# Mutating a minibinder against a DUF3168 domain-containing protein

The target was a DUF3168 domain-containing protein from Coriobacteriia.

Target sequence: MDIEADVARCLCELAGADATLEPVAGHPEPYITVEQVGGGGGFLEPVQLDIDCWGTEGKGGRKQAKALAEKVKVAVPSLEDELPNVFHPEVTNQYKMPDPDTRRARYVVQVQLWVCE

Starting binder: SNITLKEFLEGVIKKLKRLAKETKDPEDKEFAEQMVEYGEEKIDKLSPKELEEMIVSHARVVVALAEKLQ

Structure prediction before any mutation:
Amino acid sequence: MDIEADVARCLCELAGADATLEPVAGHPEPYITVEQVGGGGGFLEPVQLDIDCWGTEGKGGRKQAKALAEKVKVAVPSLEDELPNVFHPEVTNQYKMPDPDTRRARYVVQVQLWVCE
Amino acid sequence: SNITLKEFLEGVIKKLKRLAKETKDPEDKEFAEQMVEYGEEKIDKLSPKELEEMIVSHARVVVALAEKLQ
């Protein structure tokens, strides 16, 4: 089981945006990346995910990134129903973090969830 | 975070109930239903350690049943 890939597939469908496991340089549309940043040493140790919500480059990207982050936050509770191995998905934080190199707009949605194998 | 062990087990039992309805094998269905009943009976009577053990055991049944449906 690959929790990053499984969450990315679900969010692609639920939020209506492309979802990848790594940033895509020059991606033409708002999109999502999913990265595990902690946890997952056992079922009772929750997994920590960063879900990057990217706007397009240029004017309006910040609003697009924020709108996508809101869609992701709405979708996160549904991960429990879509992924049988996933329990109690929760948004724990959200913050703005534009890409330091390209200045491309990004909001990060932080998610905690438990995964049973 | 903000979930209690009882709330966690409640969520696991809810998933198990749904899978029990979808499961067609009569032995698996009966087992899942018995696990739901046992969990519901015990949830307010268990220590924190016992709740953790029950969460793990019920979650494993959820995963096993879900895999058979795929």
């Amino acid at each position: 089981m690959d929790i990053e890939a499984d969450v990315a597939r679900c969010l692609c469908e639920l939020a209506g945006a492309d979802a990848t496991l790594e940033p895509v340089a020059g991606h033409p549309e708002p999109y999502i990346t999913v990265e595990q940043v902690g946890g997952g040493g056992g079922f009772l140790e929750p997994v920590q995910l960063d879900i990057d919500c990217w706007g397009t480059e240029g004017k309006g990207g910040r609003k697009q990134a924020k709108a996508l982050a809101e869609k992701v936050k709405v979708a996160v509770p549904s991960l429990e129903d879509e992924l049988p191995n996933v329990f109690h998905p929760e948004v724990t934080n959200q913050y703005k973090m534009p890409d330091p190199d390209t200045r491309r707009a990004r909001y990060v949605v932080q998610v905690q969830l438990w995964v049973c194998e | 975070s903000n979930i209690t062990l009882k709330e966690f087990l409640e969520g696991v039992i809810k998933k198990l109930k749904r899978l029990a309805k979808e499961t067609k094998d009569p032995e698996d269905k009966e087992f899942a239903e018995q696990m739901v009943e046992y969990g519901e009976e015990k949830i307010d009577k268990l220590s924190p350690k016992e709740l953790e053990e029950m969460i793990v055991s019920h979650a494993r049944v959820v995963v096993a049943l879900a895999e058979k449906l795929q």

The structures here were modeled, so read every effect on binding as a prediction rather than a measurement.

## Trial 1

Mutating the starting binder from S to L at position 1, E to I at position 52 and A to W at position 59 was computed to be highly unfavorable. No reliable pose emerged. On the binder's third helix, A59 had fitted against target F43, F87 and C116, where tryptophan may have been too bulky.

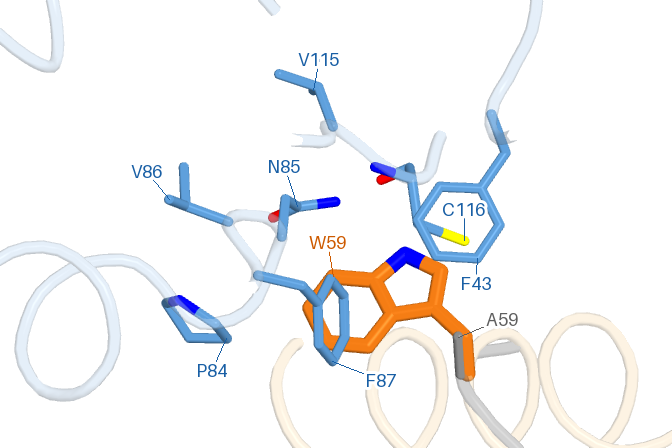
A to W at position 59, overlaid on the earlier pose near target F43, F87 and C116, with the old side chain gray, the new one orange and target residues blue. Dashes in these pictures mark polar contacts in a single prediction; some don't hold up in repeat predictions, and the text doesn't count them.

## Trial 2

With I to V at position 3, E to L at position 52 and I to R at position 55, the binder was predicted to bind more weakly than the start. Its placement was uncertain. Binder I3 had touched target H88 and W114, and I55 target F43, so shortening one and charging the other plausibly cost nonpolar contact.

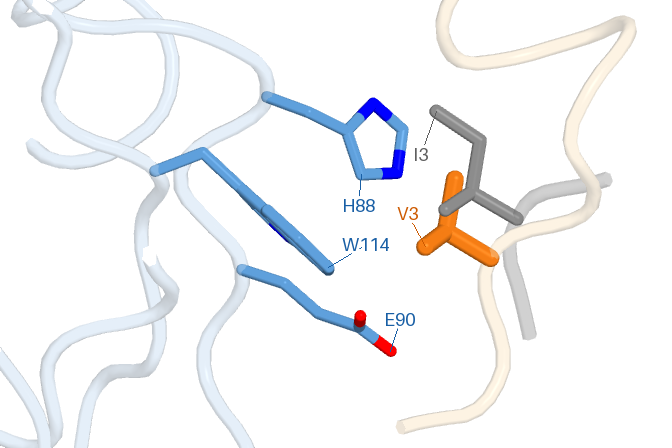
I to V at position 3, beside target H88, E90 and W114.

## Trial 3

Combining I to F at position 3, F to L at position 31 and A to N at position 59 was expected to enhance affinity greatly. This became the running best, carrying all three mutations forward.

In the binder's N-terminal loop, F3 kept target H88 and W114 and also reached F87. Binder N59 gave up target F43 but stayed against F87 and C116, adding hydrogen bonds to the backbone of P84 and C116. A ring suits aromatic neighbors, and an amide can satisfy exposed loop backbone, so either could have helped. Position 31, on the second helix, made no lasting target contact before or after. No mutation could be credited alone.

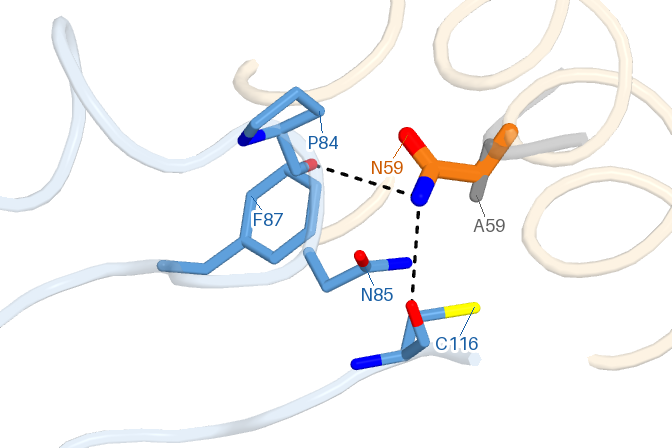
A to N at position 59, with the old binder overlaid on the new pose near target P84, F87 and C116.

## Trial 4

L to V at position 5, G to K at position 11 and E to T at position 52 were expected to reduce affinity relative to the running best. On the binder's first helix, K11 gained a salt bridge to target E80. However, V5 only grazed target L44, whereas leucine had covered both F43 and L44, a loss that perhaps outweighed the new charge pair.

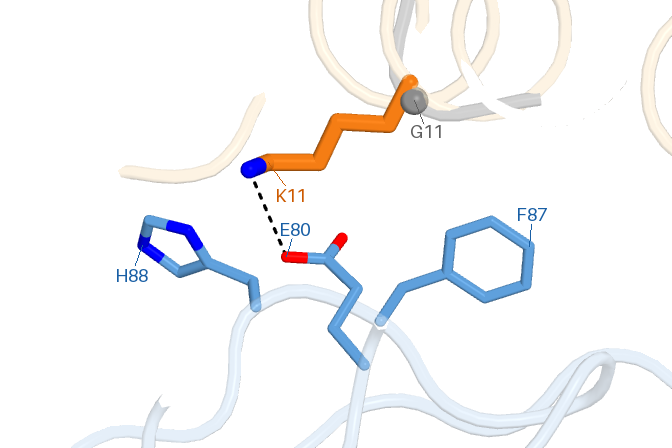
G to K at position 11, near target E80, F87 and H88.

## Trial 5

The variant with F to V at position 3, L to K at position 5 and N to H at position 59 was expected to be a much weaker binder. V3 lost target F87, and K5 lost target F43. H59 hydrogen-bonded to target N85 instead of the P84 backbone, which apparently did not make up for the thinner hydrophobic coverage.

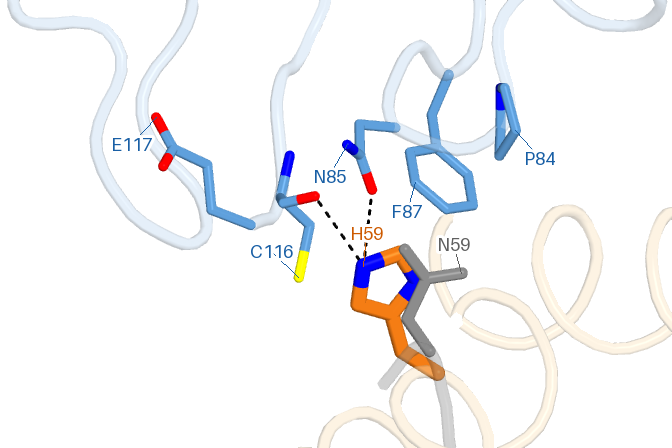
N to H at position 59, among target P84, N85, F87 and C116.

## Trial 6

F to I at position 3, E to D at position 52 and I to W at position 55 were computed to be very unfavorable. The complex could not be modeled confidently. Restoring isoleucine removed the binder's ring beside target W114, while tryptophan may have crowded target F43.

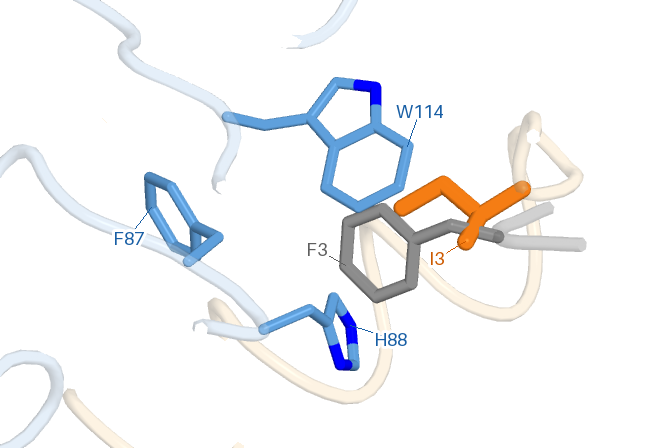
F to I at position 3, beside target F87, H88 and W114.

## Trial 7

After F to V at position 3, E to K at position 22 and S to T at position 47, the design was predicted to bind far more weakly. V3 no longer reached target F87, and binder L5 and I55 lost target L44 and F43, respectively. Positions 22 and 47 had no stable target contacts, making valine the likeliest cause.

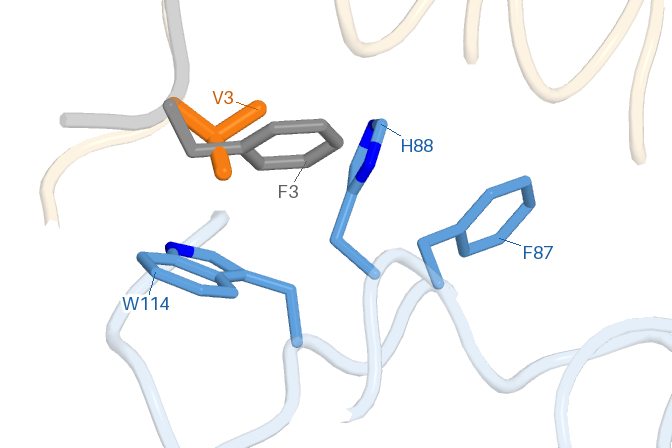
F to V at position 3, with target F87, H88 and W114.

## Trial 8

F to S at position 8, K to N at position 15 and A to I at position 66 were expected to reduce affinity sharply. No dependable pose was found.

Two central residues of the binder's first helix had been replaced. F8 had nestled among target F43, L44, F87, W114 and C116, while K15 had hydrogen-bonded to the backbone of target E80, L83, P84 and V86. Serine probably could not fill that hydrophobic site, and asparagine lacks lysine's reach and charge.

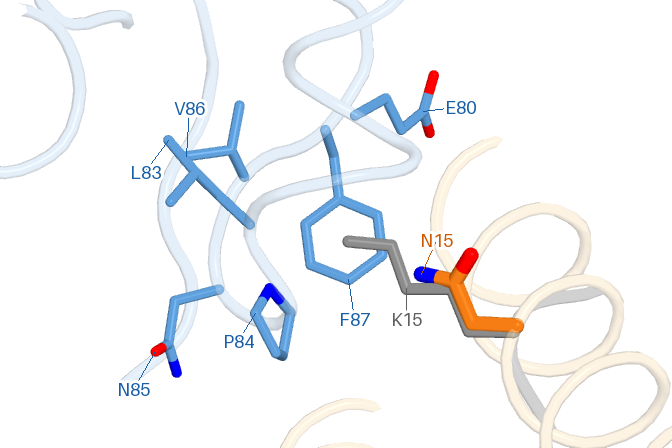
K to N at position 15, overlaid on the earlier pose near target E80, L83, P84 and V86.

## Trial 9

Changing F to N at position 3, I to V at position 55 and A to S at position 66 was computed to be strongly unfavorable. The binding geometry was unresolved. All three plausibly eroded nonpolar contacts, including that of binder A66 with the ring of target P84.

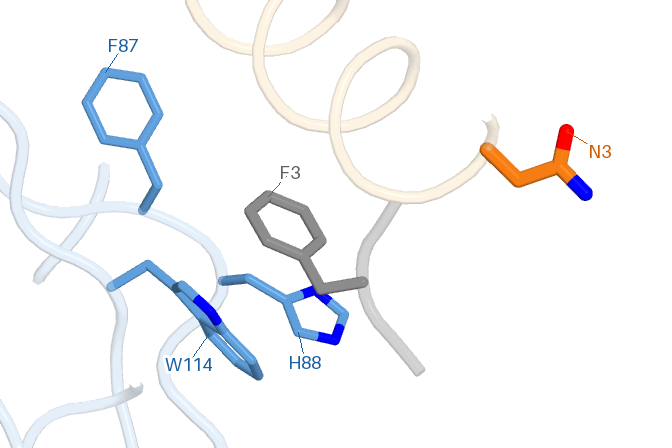
F to N at position 3, overlaid on the earlier pose beside target F87, H88 and W114.

## Trial 10

With N to L at position 2, F to V at position 8 and I to V at position 55, the design was expected to be a far weaker binder. V8 retained only target L44 and F87, and V55 lost target F43. Even the binder's unchanged F3 lost its partners, suggesting that the larger side chains had helped seat the N-terminal loop.

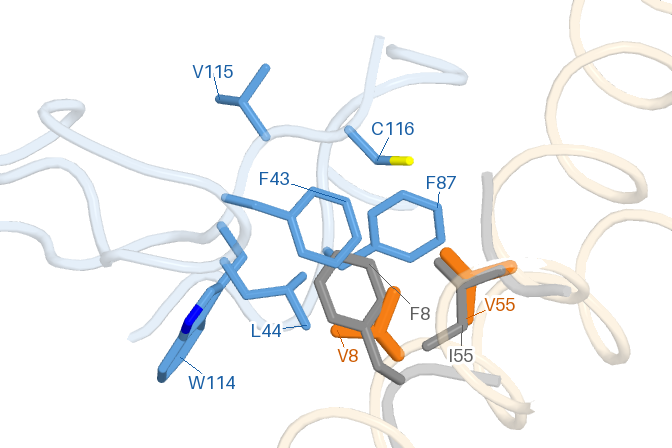
F to V at position 8 and I to V at position 55, near target F43, L44, F87 and W114.

## Trial 11

N to I at position 2, L to H at position 5 and N to M at position 59 were expected to reduce affinity greatly. The pose shifted, with H5 losing target F43 and L44. M59 lay against target F43, F87 and C116 without asparagine's backbone hydrogen bonds, hinting that nonpolar contact was a poor substitute there.

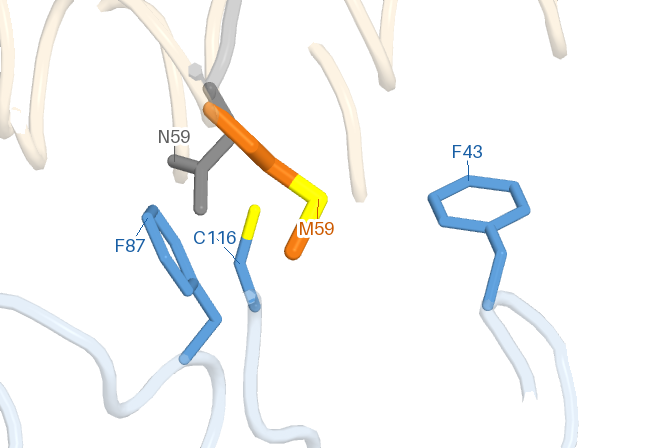
N to M at position 59, with the old binder overlaid on the new pose near target F43, F87 and C116.

## Trial 12

A design carrying F to V at position 3, G to A at position 11 and I to V at position 55 was predicted to bind much more weakly. V3 lost target F87, but A11 picked it up, and V55 kept target F43. The contacts alone did not explain so large a drop.

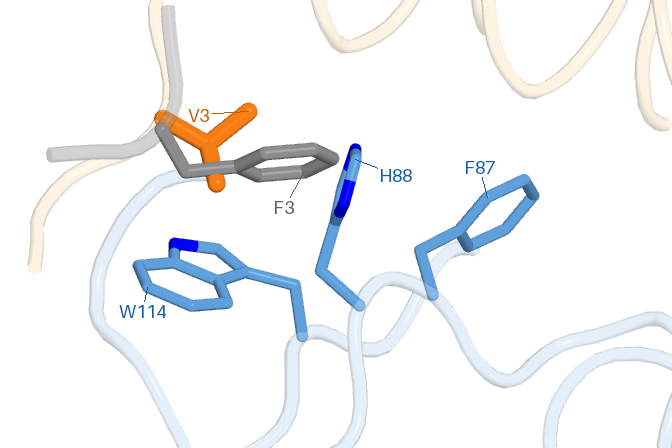
F to V at position 3, near target F87, H88 and W114.

## Trial 13

G to P at position 11, K to M at position 15 and R to L at position 18 were computed to be highly unfavorable. The binder could not be placed reliably. Methionine cannot donate lysine's hydrogen bonds, and leucine cannot reproduce the salt bridge and backbone hydrogen bond that binder R18 had made with target D81. Proline may also have disrupted the first helix.

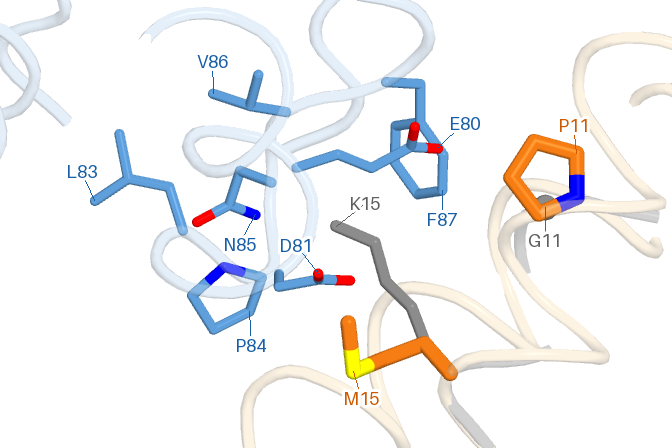
K to M at position 15 and G to P at position 11, overlaid on the earlier pose near target E80, P84 and F87.

## Trial 14

Introducing L to D at position 5, V to M at position 12 and E to M at position 52 was expected to reduce affinity severely. No convincing complex resulted. Aspartate probably suited hydrophobic target F43 and L44 poorly, and methionine may have overfilled the space where binder V12 met target F87.

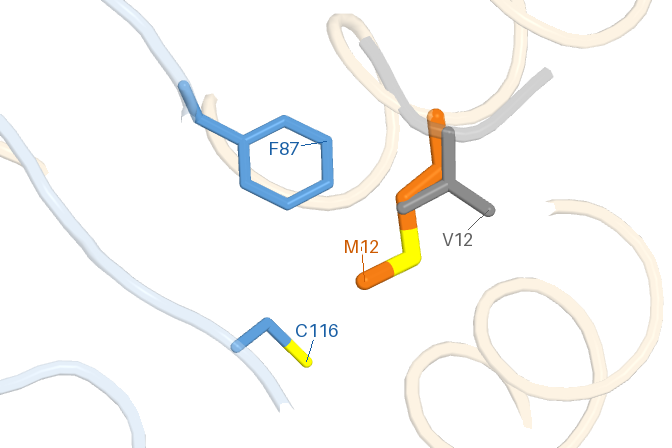
V to M at position 12, beside target F87 and C116.

## Trial 15

E to I at position 52, I to R at position 55 and V to F at position 56 gave what was expected to be a much weaker binder. Its pose was in doubt. All three original residues had touched target F43 from the third helix, where there may have been little room for arginine or another ring.

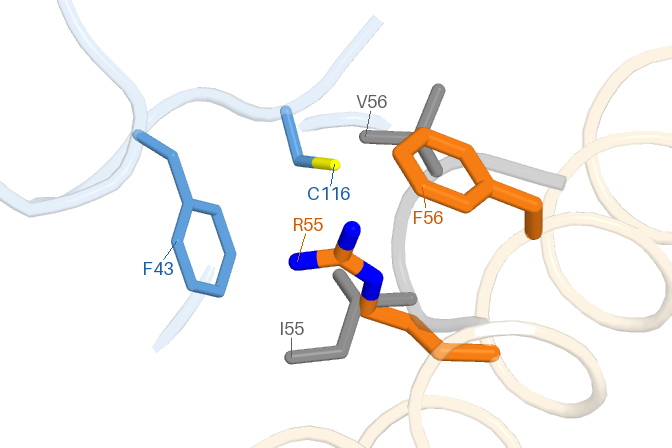
I to R at position 55 and V to F at position 56, near target F43 and C116.

## Trial 16

With S to N at position 1, K to V at position 15 and V to M at position 62, the binder was predicted to bind far more weakly. Modeling gave no trustworthy arrangement. Binder S1 and V62 had only brushed the target, so losing K15's hydrogen bonds was the most plausible cause.

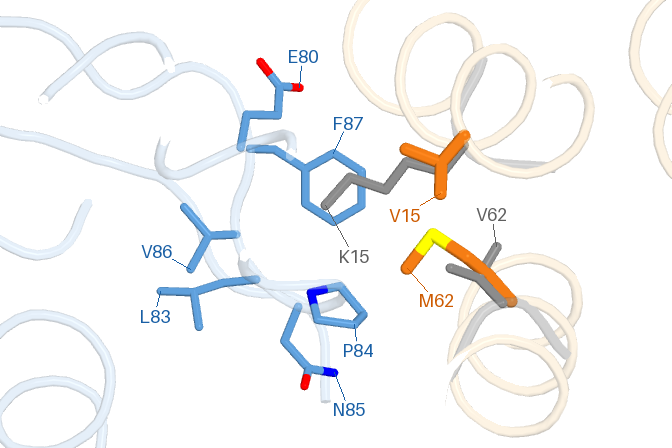
K to V at position 15 and V to M at position 62, overlaid on the earlier pose near target E80, P84 and V86.

## Trial 17

F to V at position 3, S to E at position 57 and V to E at position 63 were computed to be very unfavorable. Binder E63 gained a hydrogen bond to target N85, while E57 made no sustained contact. V3 still touched target H88 and W114, though presumably with less surface than a ring offers.

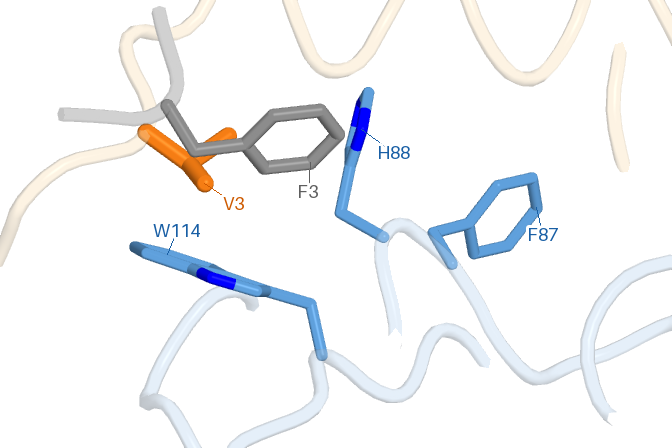
F to V at position 3, alongside target F87, H88 and W114.

## Trial 18

E to Y at position 52, I to Y at position 55 and N to V at position 59 were expected to reduce affinity greatly. Both tyrosines kept contact with target F43, but V59 touched only target F87 and made no hydrogen bonds. Binder R18 also lost its bond to the target D81 backbone. These polar losses likely contributed.

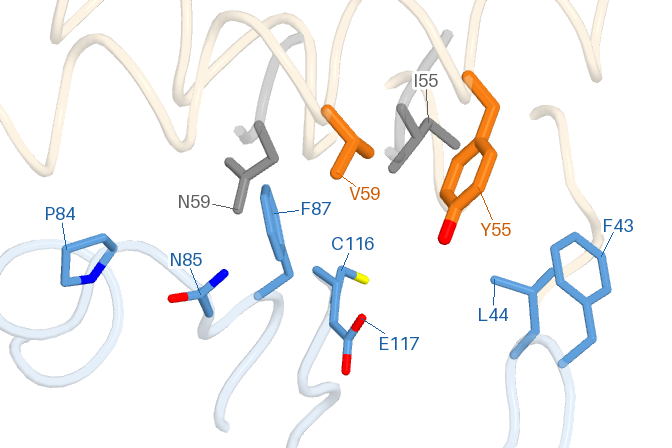
N to V at position 59 and I to Y at position 55, near target F43, P84, F87 and C116.

## Trial 19

With E to D at position 7, K to S at position 24 and A to E at position 64, the design was predicted to bind more tightly than the running best, and all three mutations were kept.

None of these positions contacted the target steadily, before or after. Elsewhere, binder F3 lost target F87, K15 lost its packing against target E80, and N59 lost its hydrogen bond to target C116. The contacts therefore did not explain the gain.

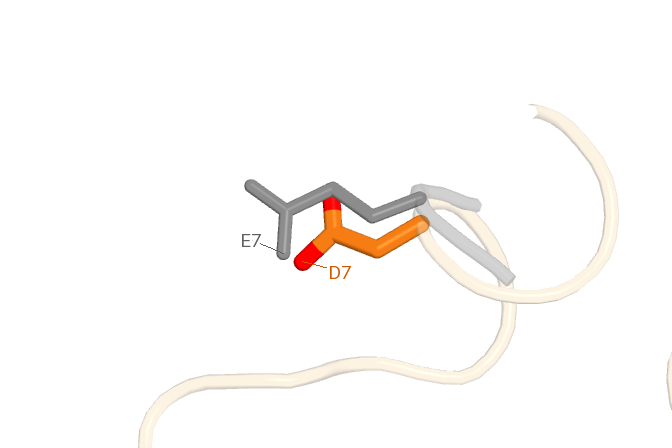
E to D at position 7, with no target residue near enough to draw.

## What the predictions favored

The overall best combined the mutations of trials 3 and 19 and was predicted to bind much more tightly than the start, with a confidently modeled interface.

Final binder: SNFTLKDFLEGVIKKLKRLAKETSDPEDKELAEQMVEYGEEKIDKLSPKELEEMIVSHNRVVVELAEKLQ

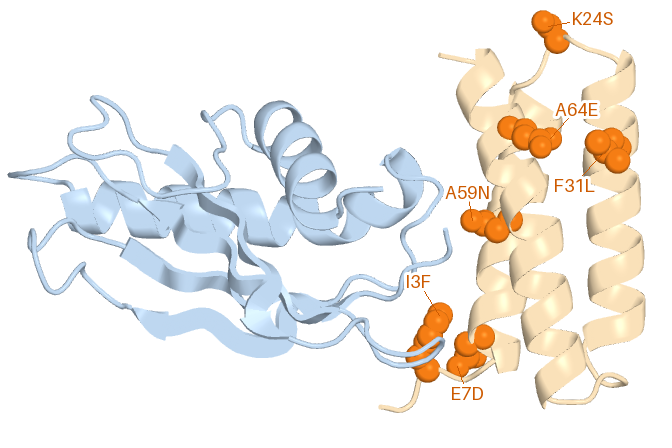
The final complex, with the target pale blue, the binder pale orange and side chains that differ from the start as orange spheres.

The predictions favored hydrophobic coverage of target F43, L44, F87 and W114. On the binder, that meant phenylalanine at positions 3 and 8, leucine at 5, and modest aliphatic side chains at 12, 55 and 56. Because the final F3 no longer touched target F87, its value more likely lay in covering H88 and W114.

They also favored three polar anchors on the binder: lysine at 15 for the backbone of target E80, L83, P84 and V86, arginine at 18 for target D81, and a compact asparagine at 59 for the target P84 backbone.

Mutations always came in groups, so these preferences remained inferences. The predictions argued against shrinking binder F3 or F8, replacing K15 or N59, making position 5 polar, putting proline in the first helix, or crowding target F43 with bulky side chains.